# Antibody replacements against a Halanaerobium DUF2958 protein

The target was a DUF2958 family protein from Halanaerobium, possibly a single domain of it.

Target sequence: MKLLTKEIEKKLPAIEEAKNSENCIVQVKYFHPLSSWTWYVAGYTDDHFWGLVDGDFLETGLISLEELKSVKLLGLGVERDLHFEPKPMSEVRKEIQKTRR

Starting antibody Fv: VH: EVQLVESGGGLVKPGGSLKLSCAASGFTSPYFIMSWVRQTPEKRLEWVAMIIEKVGETYYPDSVKGRFTISRDNAKNTLYLQMSSLRSEDTAMYYCARSSFEGYLEYWGQGTLVTVSS VL: DIQMTQSPASQSASLGESVTITCLASQTVDNQLAWYQQKPGKSPQLLIYAAHFLADGVPSRFSGSGSGTKFSFKISSLQAEDFVSYYCQQGFTVPYTFGGGTKLEIK

Folding the sequences together gives this model.
Amino acid sequence: MKLLTKEIEKKLPAIEEAKNSENCIVQVKYFHPLSSWTWYVAGYTDDHFWGLVDGDFLETGLISLEELKSVKLLGLGVERDLHFEPKPMSEVRKEIQKTRR
Amino acid sequence: EVQLVESGGGLVKPGGSLKLSCAASGFTSPYFIMSWVRQTPEKRLEWVAMIIEKVGETYYPDSVKGRFTISRDNAKNTLYLQMSSLRSEDTAMYYCARSSFEGYLEYWGQGTLVTVSS
Amino acid sequence: DIQMTQSPASQSASLGESVTITCLASQTVDNQLAWYQQKPGKSPQLLIYAAHFLADGVPSRFSGSGSGTKFSFKISSLQAEDFVSYYCQQGFTVPYTFGGGTKLEIK
């Protein structure tokens, strides 16, 4: 599955713009079928995304596209949630907290 | 402060049983990939069990398959290794370890020693 | 099962030198190869994953390369704390398997 398309790249502001937004919009969600790790992407510059990472910790950070493409667990790679609808990062945080309770 | 703490090691006779525990803290994810890895007195590292909590799948090498069972209590955030029919070659330091999202062991506990001897 | 053959088993070197450790897989593991450091009395610590990515906080004097069946791990400009043990591990297929280890000793 292709993780970054031209359409997705056009939707994503630069990382600095996304980081400076009080309520940036998560445009893309990546996940792995066998892992709880989820990447909520709000910005893109060069080979890096920036967004909210729901992994070992729930935190914002840089996400290397090369690294994300290299992920393999039991032959399965990272996938893009084709049904994810863009929404503010604050709403994503609320949804994650609700499911962890 | 991520922490993995093993317990339950000790001296056991061949043919005996032992249950190891690994308490995990500092992680925010409700699902994870956990492994047990042992280090023999000869310093050889052997992966001996893995559980993928999201799908409930468990994996073992042939050397321990049928004798070891990995399990987890999600409510307690605790990983277990039930060992039975223990042999002298099972003598090792047993580590629990956590993979972030692949088969690489990013977080390790301090280990708990299991000695199988007459 | 994929057998990992790590060499050398032991290596002597001096401060400031460079060393290379190799792992040979009995069949392809693509790029799913990790390198660990283990200090005496401590658990292993991940240094390199996916053949060449440095784990967080790992100094740039450590590097990894290779794909398929042959992998190399290099330490440039050896520091005193680097004279410990190193292991490779394939993460391509279960059972995951480790190399036999390399003990790096100061000359």
């Amino acid at each position: 599955m292709k993780l970054l398309t031209k359409e997705i790249e056009k939707k994503l502001p630069a990382i600095e713009e996304a980081k400076n937004s009080e309520n940036c919009i998560v445009q893309v969600k990546y996940f792995h079928p066998l892992s709880s790790w989820t990447w909520y992407v709000a910005g893109y510059t060069d080979d890096h995304f920036w967004g909210l990472v729901d992994g070992d910790f729930l935190e914002t950070g840089l996400i290397s596209l090369e690294e994300l493409k290299s992920v393999k667990l039991l032959g399965l790679g990272v996938e893009r949630d084709l049904h994810f609808e863009p929404k503010p990062m604050s709403e994503v945080r609320k949804e994650i907290q609700k499911t962890r309770r | 402060e991520v922490q993995l703490v093993e317990s339950g090691g000790g001296l056991v006779k061949p043919g005996g049983s032992l249950k190891l525990s690994c308490a995990a803290s500092g992680f925010t994810s409700p699902y994870f990939i956990m492994s047990w890895v042992r280090q023999t007195p000869e310093k050889r590292l052997e992966w001996v069990a893995m559980i993928i909590e999201k799908v409930g799948e468990t994996y073992y090498p042939d050397s321990v398959k049928g004798r070891f069972t990995i399990s987890r209590d999600n409510a307690k955030n605790t990983l277990y290794l039930q060992m039975s029919s223990l042999r002298s070659e099972d003598t090792a330091m047993y580590y629990c370890a956590r993979s972030s999202f692949e088969g690489y062991l990013e977080y390790w506990g301090q280990g708990t020693l299991v000695t199988v001897s007459s | 099962d994929i057998q990992m053959t790590q060499s050398p088993a032991s290596q002597s070197a001096s401060l400031g030198e460079s060393v290379t450790i190799t792992c040979l897989a009995s069949q392809t593991v693509d790029n799913q190869l990790a390198w660990y450091q283990q200090k005496p009395g401590k658990s292993p610590q991940l240094l390199i994953y996916a053949a060449h990515f440095l784990a967080d906080g790992v100094p740039s004097r450590f590097s990894g390369s290779g794909s398929g069946t042959k992998f190399s791990f290099k330490i440039s400009s050896l520091q005193a704390e680097d004279f410990v043990s190193y292991y490779c591990q394939q993460g391509f297929t279960v059972p995951y398997t480790f190399g036999g280890g390399t003990k790096l000793e100061i000359k």

The site took in the target's H32–W39 and D54–L58 stretches, a partly helical region from S64 to L74, and R100. Antibody residues are marked HC (heavy chain) or LC (light chain) and numbered sequentially along each chain; unmarked residues belong to the target. All structures and binding outcomes here were computed, and none was measured experimentally.

## 1. HC S29V

HC S29, in CDR-H1, hydrogen-bonded to S36. Valine was predicted to impair binding severely, and the mutant could not be placed reliably. A branched, nonpolar side chain probably suited these polar surroundings poorly.

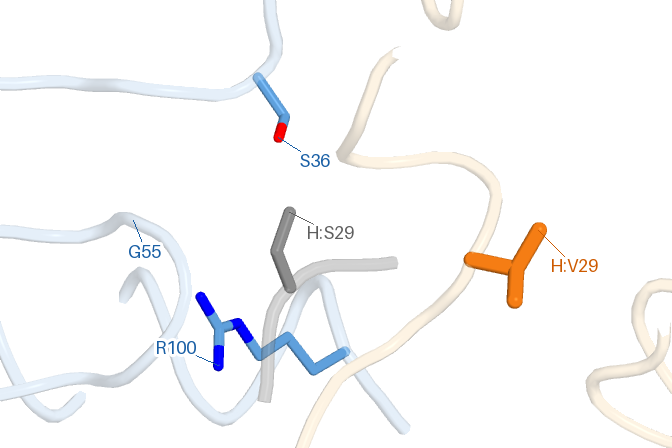
HC S29V overlaid on the earlier pose near S36, G55 and R100, with the old side chain gray, the new one orange and target residues blue. The close-ups each come from a single predicted structure, whose polar contacts are dashed; a bond that most other predictions lack is treated as absent in the text.

## 2. LC Y96L

LC Y96, in CDR-L3, grazed L73 and L74. The mutant was a poorer predicted binder. Leucine made no lasting target contact, and HC T28 lost its hydrogen bonds to R100. The tyrosine may have helped position the loops, though the contacts left this unclear.

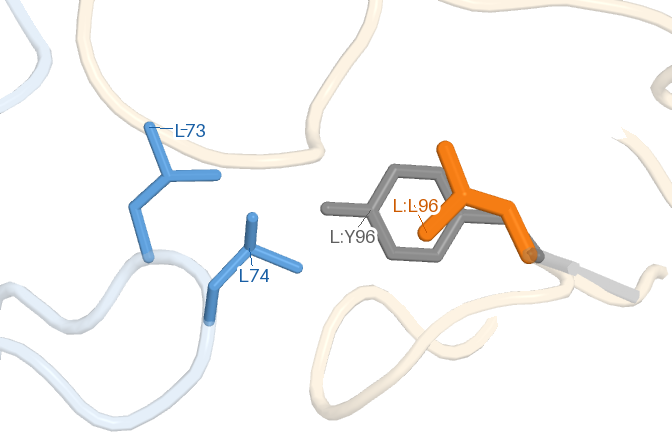
LC Y96L beside L73 and L74.

## 3. HC T28W

HC T28, in CDR-H1, hydrogen-bonded to R100 and the backbones of D56 and L58, and rested against F57. Tryptophan was predicted to be strongly deleterious. No dependable binding geometry emerged, perhaps because the bulky ring crowded this hydrogen-bond network.

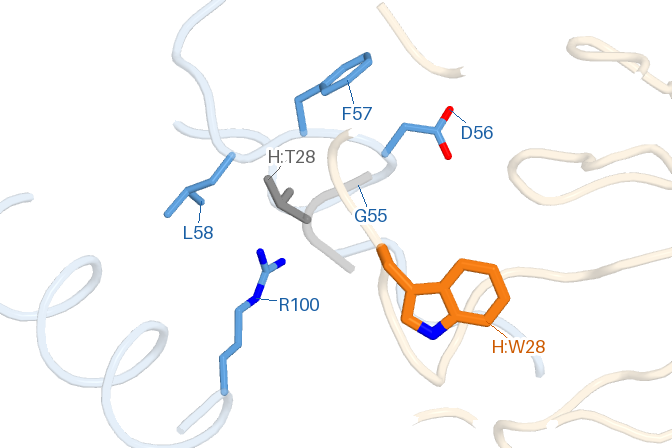
HC T28W overlaid on the earlier pose near D56, F57, L58 and R100.

## 4. LC V94F

LC V94, in CDR-L3, brushed L74. Its replacement was predicted to be neutral. Phenylalanine found no consistent partner, and HC Y107 let go of D56, suggesting that neither contact was essential. The starting antibody remained the working design.

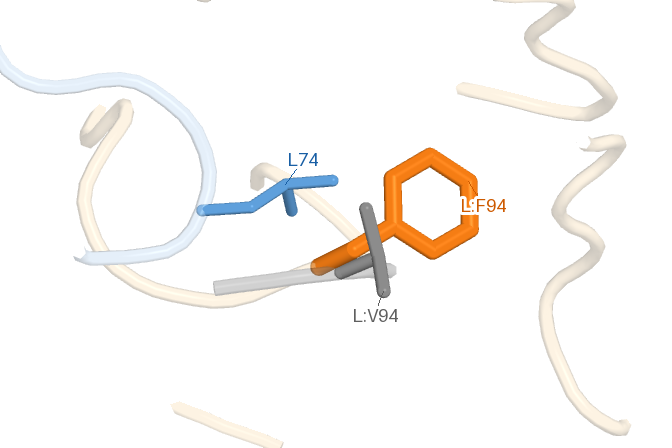
LC V94F near L74.

## 5. HC P30Q, HC Y31R and HC I52F

In CDR-H1, HC P30 skimmed R100, while HC Y31 lay against S36 and bonded to it through its own backbone. HC I52, in CDR-H2, contacted L34. By the model, this mutant was far less likely to bind, and its placement was uncertain. Loosening the loop, adding positive charge or crowding L34 could each have contributed.

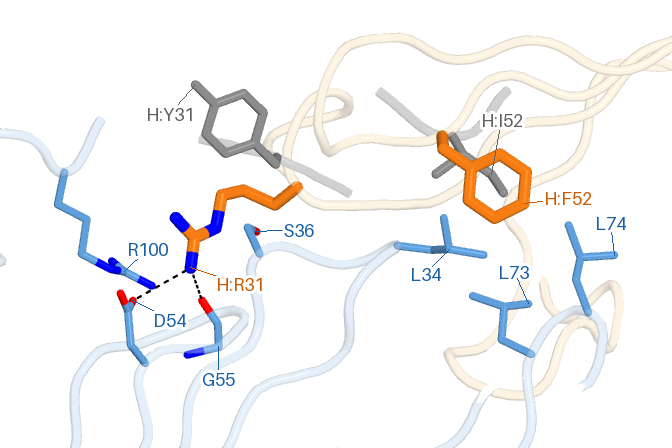
HC Y31R and HC I52F near L34, S36 and L73.

## 6. HC E102Q

HC E102, in CDR-H3, sat against V71 and hydrogen-bonded to the K72 backbone. Glutamine was predicted to improve binding, and this mutant became the working design. The V71 contact persisted, but the K72 bond and the HC Y107 contacts with D56 disappeared, so the contacts did not explain the gain. A neutral amide may have been easier to bury beside valine than a carboxylate.

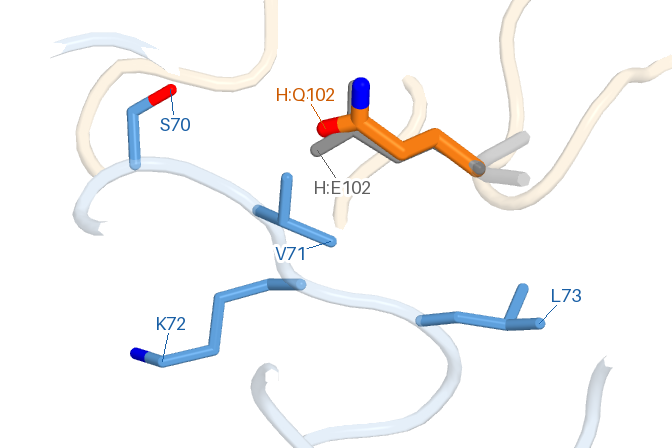
HC E102Q beside V71 and K72.

## 7. HC T28I and LC Y49K

HC T28 still bonded to D56 and R100 and touched F57. LC Y49, a framework residue, leaned on E67 and hydrogen-bonded to it. Together the replacements were predicted to diminish binding sharply, leaving no trustworthy pose. Isoleucine lacked the hydroxyl, and lysine, despite complementing E67 in charge, lacked the ring; either loss might have mattered.

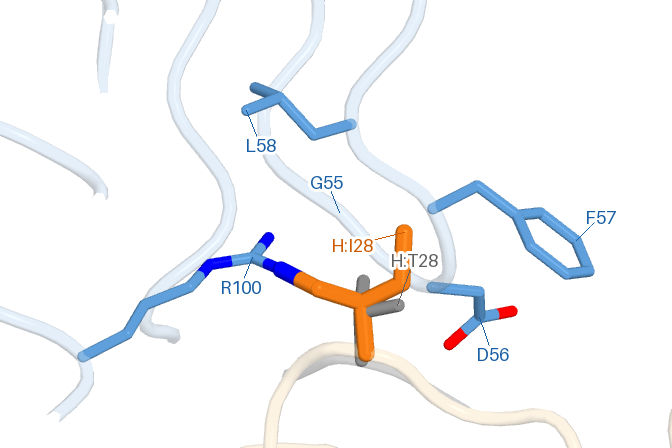
HC T28I near D56, F57 and R100.

## 8. HC G26V and HC G103E

HC G26, in CDR-H1, lightly touched F57, as HC G103, in CDR-H3, did L73. The mutant was a much poorer predicted binder. Valine had no stable contact, and glutamate only grazed K72 and L73. Contacts from HC V2 to F57, HC F27 to D56 and LC V94 to L74 vanished. One or both glycines may have permitted loop shapes that larger residues could not adopt.

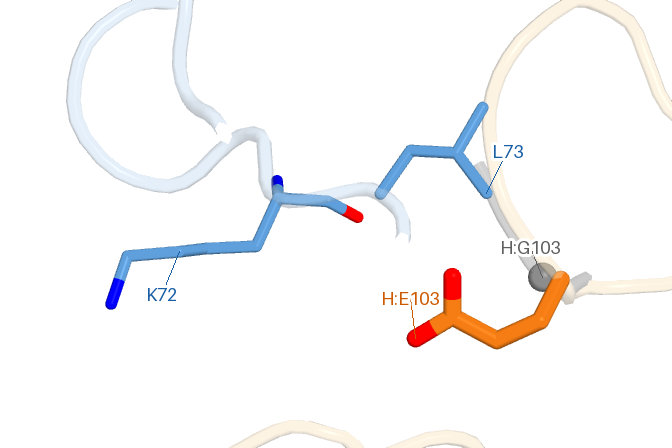
HC G103E beside K72 and L73.

## 9. HC Y31N

HC Y31 lay against S36, with a hydrogen bond from its own backbone. Predicted binding was essentially unchanged by asparagine, which also touched and hydrogen-bonded to S36. The ring seemed dispensable, but the working design kept tyrosine.

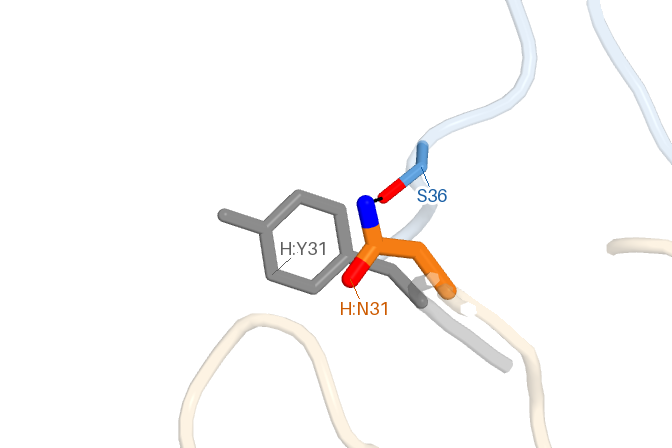
HC Y31N beside S36.

## 10. LC F53P

LC F53, in CDR-L2, covered the helical residues E66 and E67. Proline was predicted to impair binding greatly, and the complex was no longer well defined. The replacement removed a broad contact surface and may also have distorted the loop.

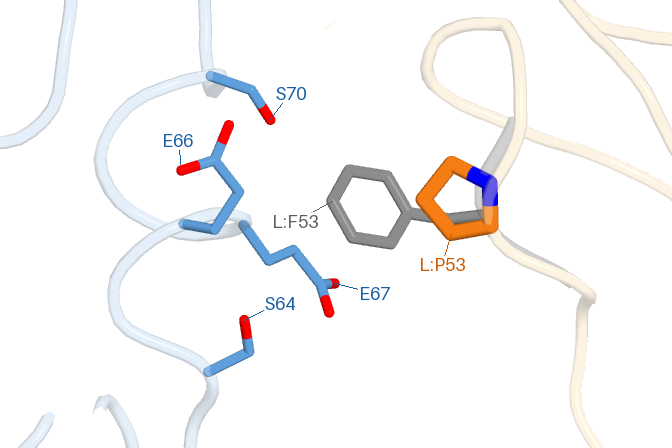
LC F53P overlaid on the earlier pose near E66 and E67.

## 11. HC Y59F and LC F53L

HC Y59, in CDR-H2, rested on L74, and LC F53 on E66 and E67. The pair was predicted to be highly deleterious, with no reliable docking arrangement. Alongside the proline result, this hinted that LC position 53 needed its ring, although the lost HC Y59 hydroxyl could also have been responsible.

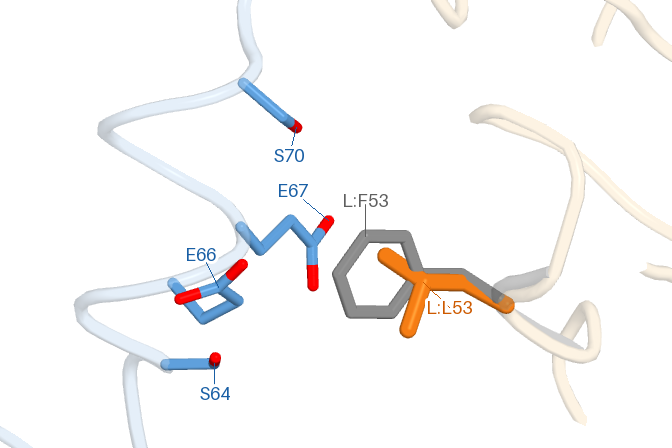
LC F53L overlaid on the earlier pose near E66 and E67.

## 12. HC T28E, HC S29N and HC F101A

HC T28 engaged D56, F57 and R100, while HC S29 now only brushed G55, D56 and R100. HC F101, in CDR-H3, nestled against W37, W39 and V71. The combination was predicted to boost binding and became the working design.

Glutamate kept the D56 backbone pairing and F57 contact, and bonded to the L58 backbone. Asparagine hydrogen-bonded to S36 and the G55 backbone and touched D56 and R100. Alanine retained only W37, and HC S100 lost its bonds to W37 and D56. The richer polar network in CDR-H1 may have outweighed these losses, but no single replacement could be credited.

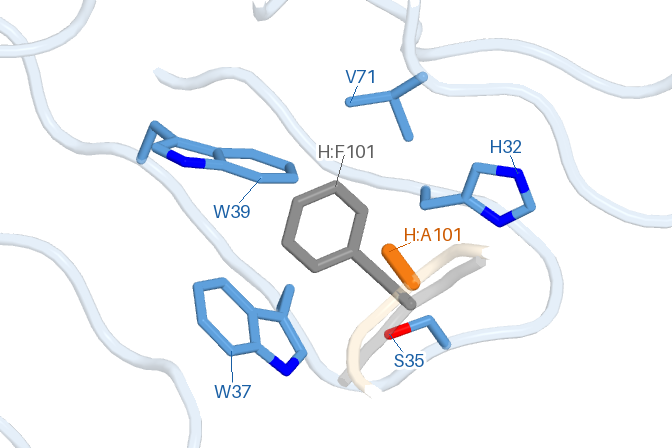
HC F101A near W37, W39 and V71.

## 13. HC E28S

HC E28 bonded to the D56 and L58 backbones and touched F57. Serine left predicted binding about the same, so glutamate stayed. The mutant kept bonds to both backbones and lost the F57 contact, while HC Y107 returned to D56. Hydrogen bonding apparently mattered more here than charge.

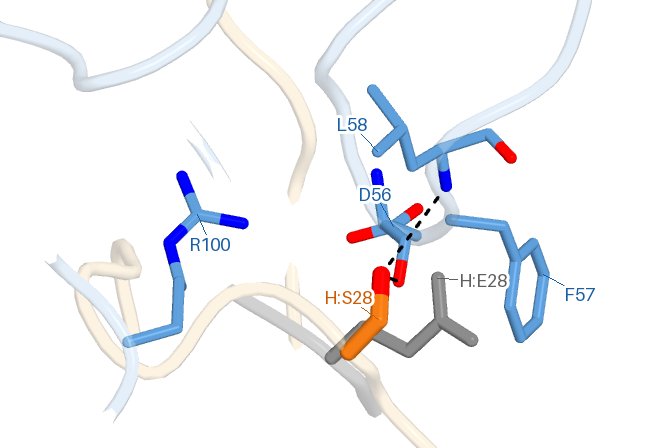
HC E28S near D56, F57 and L58.

## 14. HC S100R and LC G91V

HC S100, in CDR-H3, touched W37; LC G91, in CDR-L3, had no regular target partner. This mutant was more likely to bind, by the model, and became the working design.

Arginine lay against W37 and restored the backbone hydrogen bond to it, while valine stayed off the target. HC N29 gained contact with G55, HC I52 with L73 and HC A101 with W39, although HC K54 lost some contact with P33. HC E106 no longer sat close to the like-charged D56. Relieved repulsion and a closer fit may have helped, but the two replacements were not tested separately.

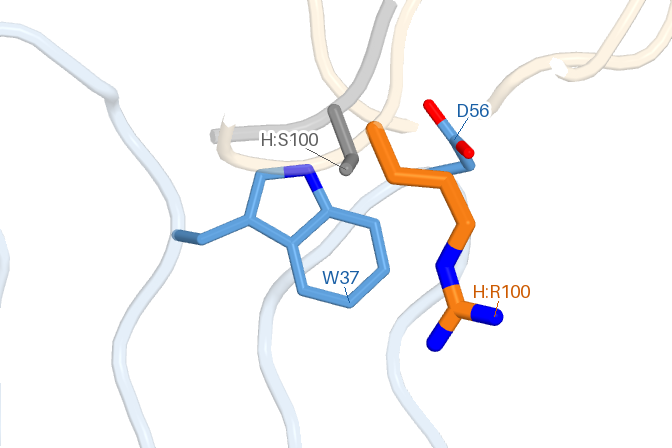
HC S100R near W37 and D56.

## 15. HC I33G, HC I52V and HC Y59L

HC I33, in CDR-H1, skimmed S35 and L73, HC I52 bridged L34 and L73, and HC Y59 met L74. These replacements were predicted to diminish binding and were not kept. Glycine made no lasting contact, valine reached only L34, and leucine still touched L74. HC E53 gained bonds to S35 and S36, but HC N29, HC Y31 and HC K54 each lost a contact. The smaller side chains probably filled this leucine-rich surface less well.

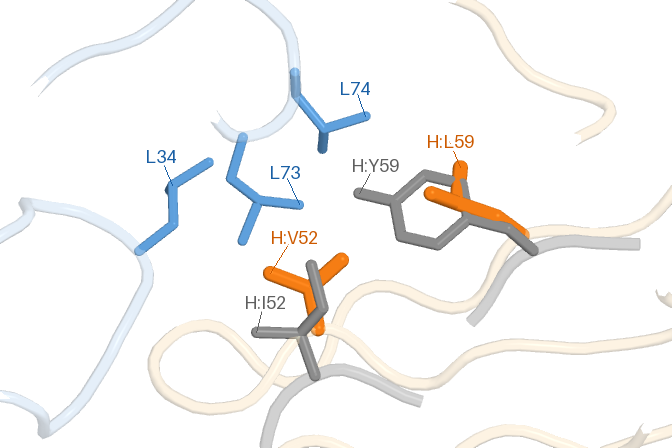
HC I52V and HC Y59L near L34, L73 and L74.

## The resulting design

Mutant 14 was the best overall, a far better predicted binder than the start, with a confidently modelled interface. It carried HC T28E, HC S29N, HC S100R, HC F101A, HC E102Q and LC G91V.

Final sequence: VH: EVQLVESGGGLVKPGGSLKLSCAASGFENPYFIMSWVRQTPEKRLEWVAMIIEKVGETYYPDSVKGRFTISRDNAKNTLYLQMSSLRSEDTAMYYCARSRAQGYLEYWGQGTLVTVSS VL: DIQMTQSPASQSASLGESVTITCLASQTVDNQLAWYQQKPGKSPQLLIYAAHFLADGVPSRFSGSGSGTKFSFKISSLQAEDFVSYYCQQVFTVPYTFGGGTKLEIK

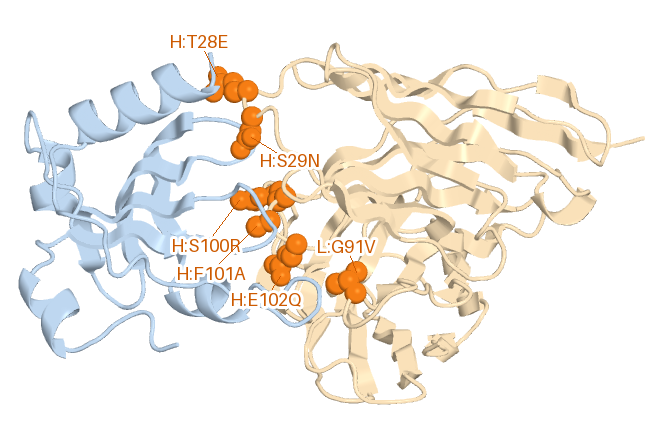
The final complex, with the target pale blue, the antibody pale orange and side chains differing from the start as orange spheres.

## What this target wants

The predictions favored polar, hydrogen-bonding residues facing S36 and G55–L58: glutamate or serine at HC 28, asparagine at HC 29, and tyrosine or asparagine at HC 31. HC R98 supplied a salt bridge to D56. In CDR-H3, they favored neutral glutamine beside V71 and, within combined mutants, arginine and alanine against W37.

They also favored keeping LC F53 and LC Y49 on the E66–E67 helix, LC Y96 near L73 and L74, and substantial side chains at HC 52 and HC 59 against L34, L73 and L74. They disfavored tryptophan at HC 28, valine at HC 29 and proline at LC 53. Replacing HC G26 and HC G103, or shrinking the side chains facing the leucines, also looked unfavorable, though that evidence came only from combined replacements.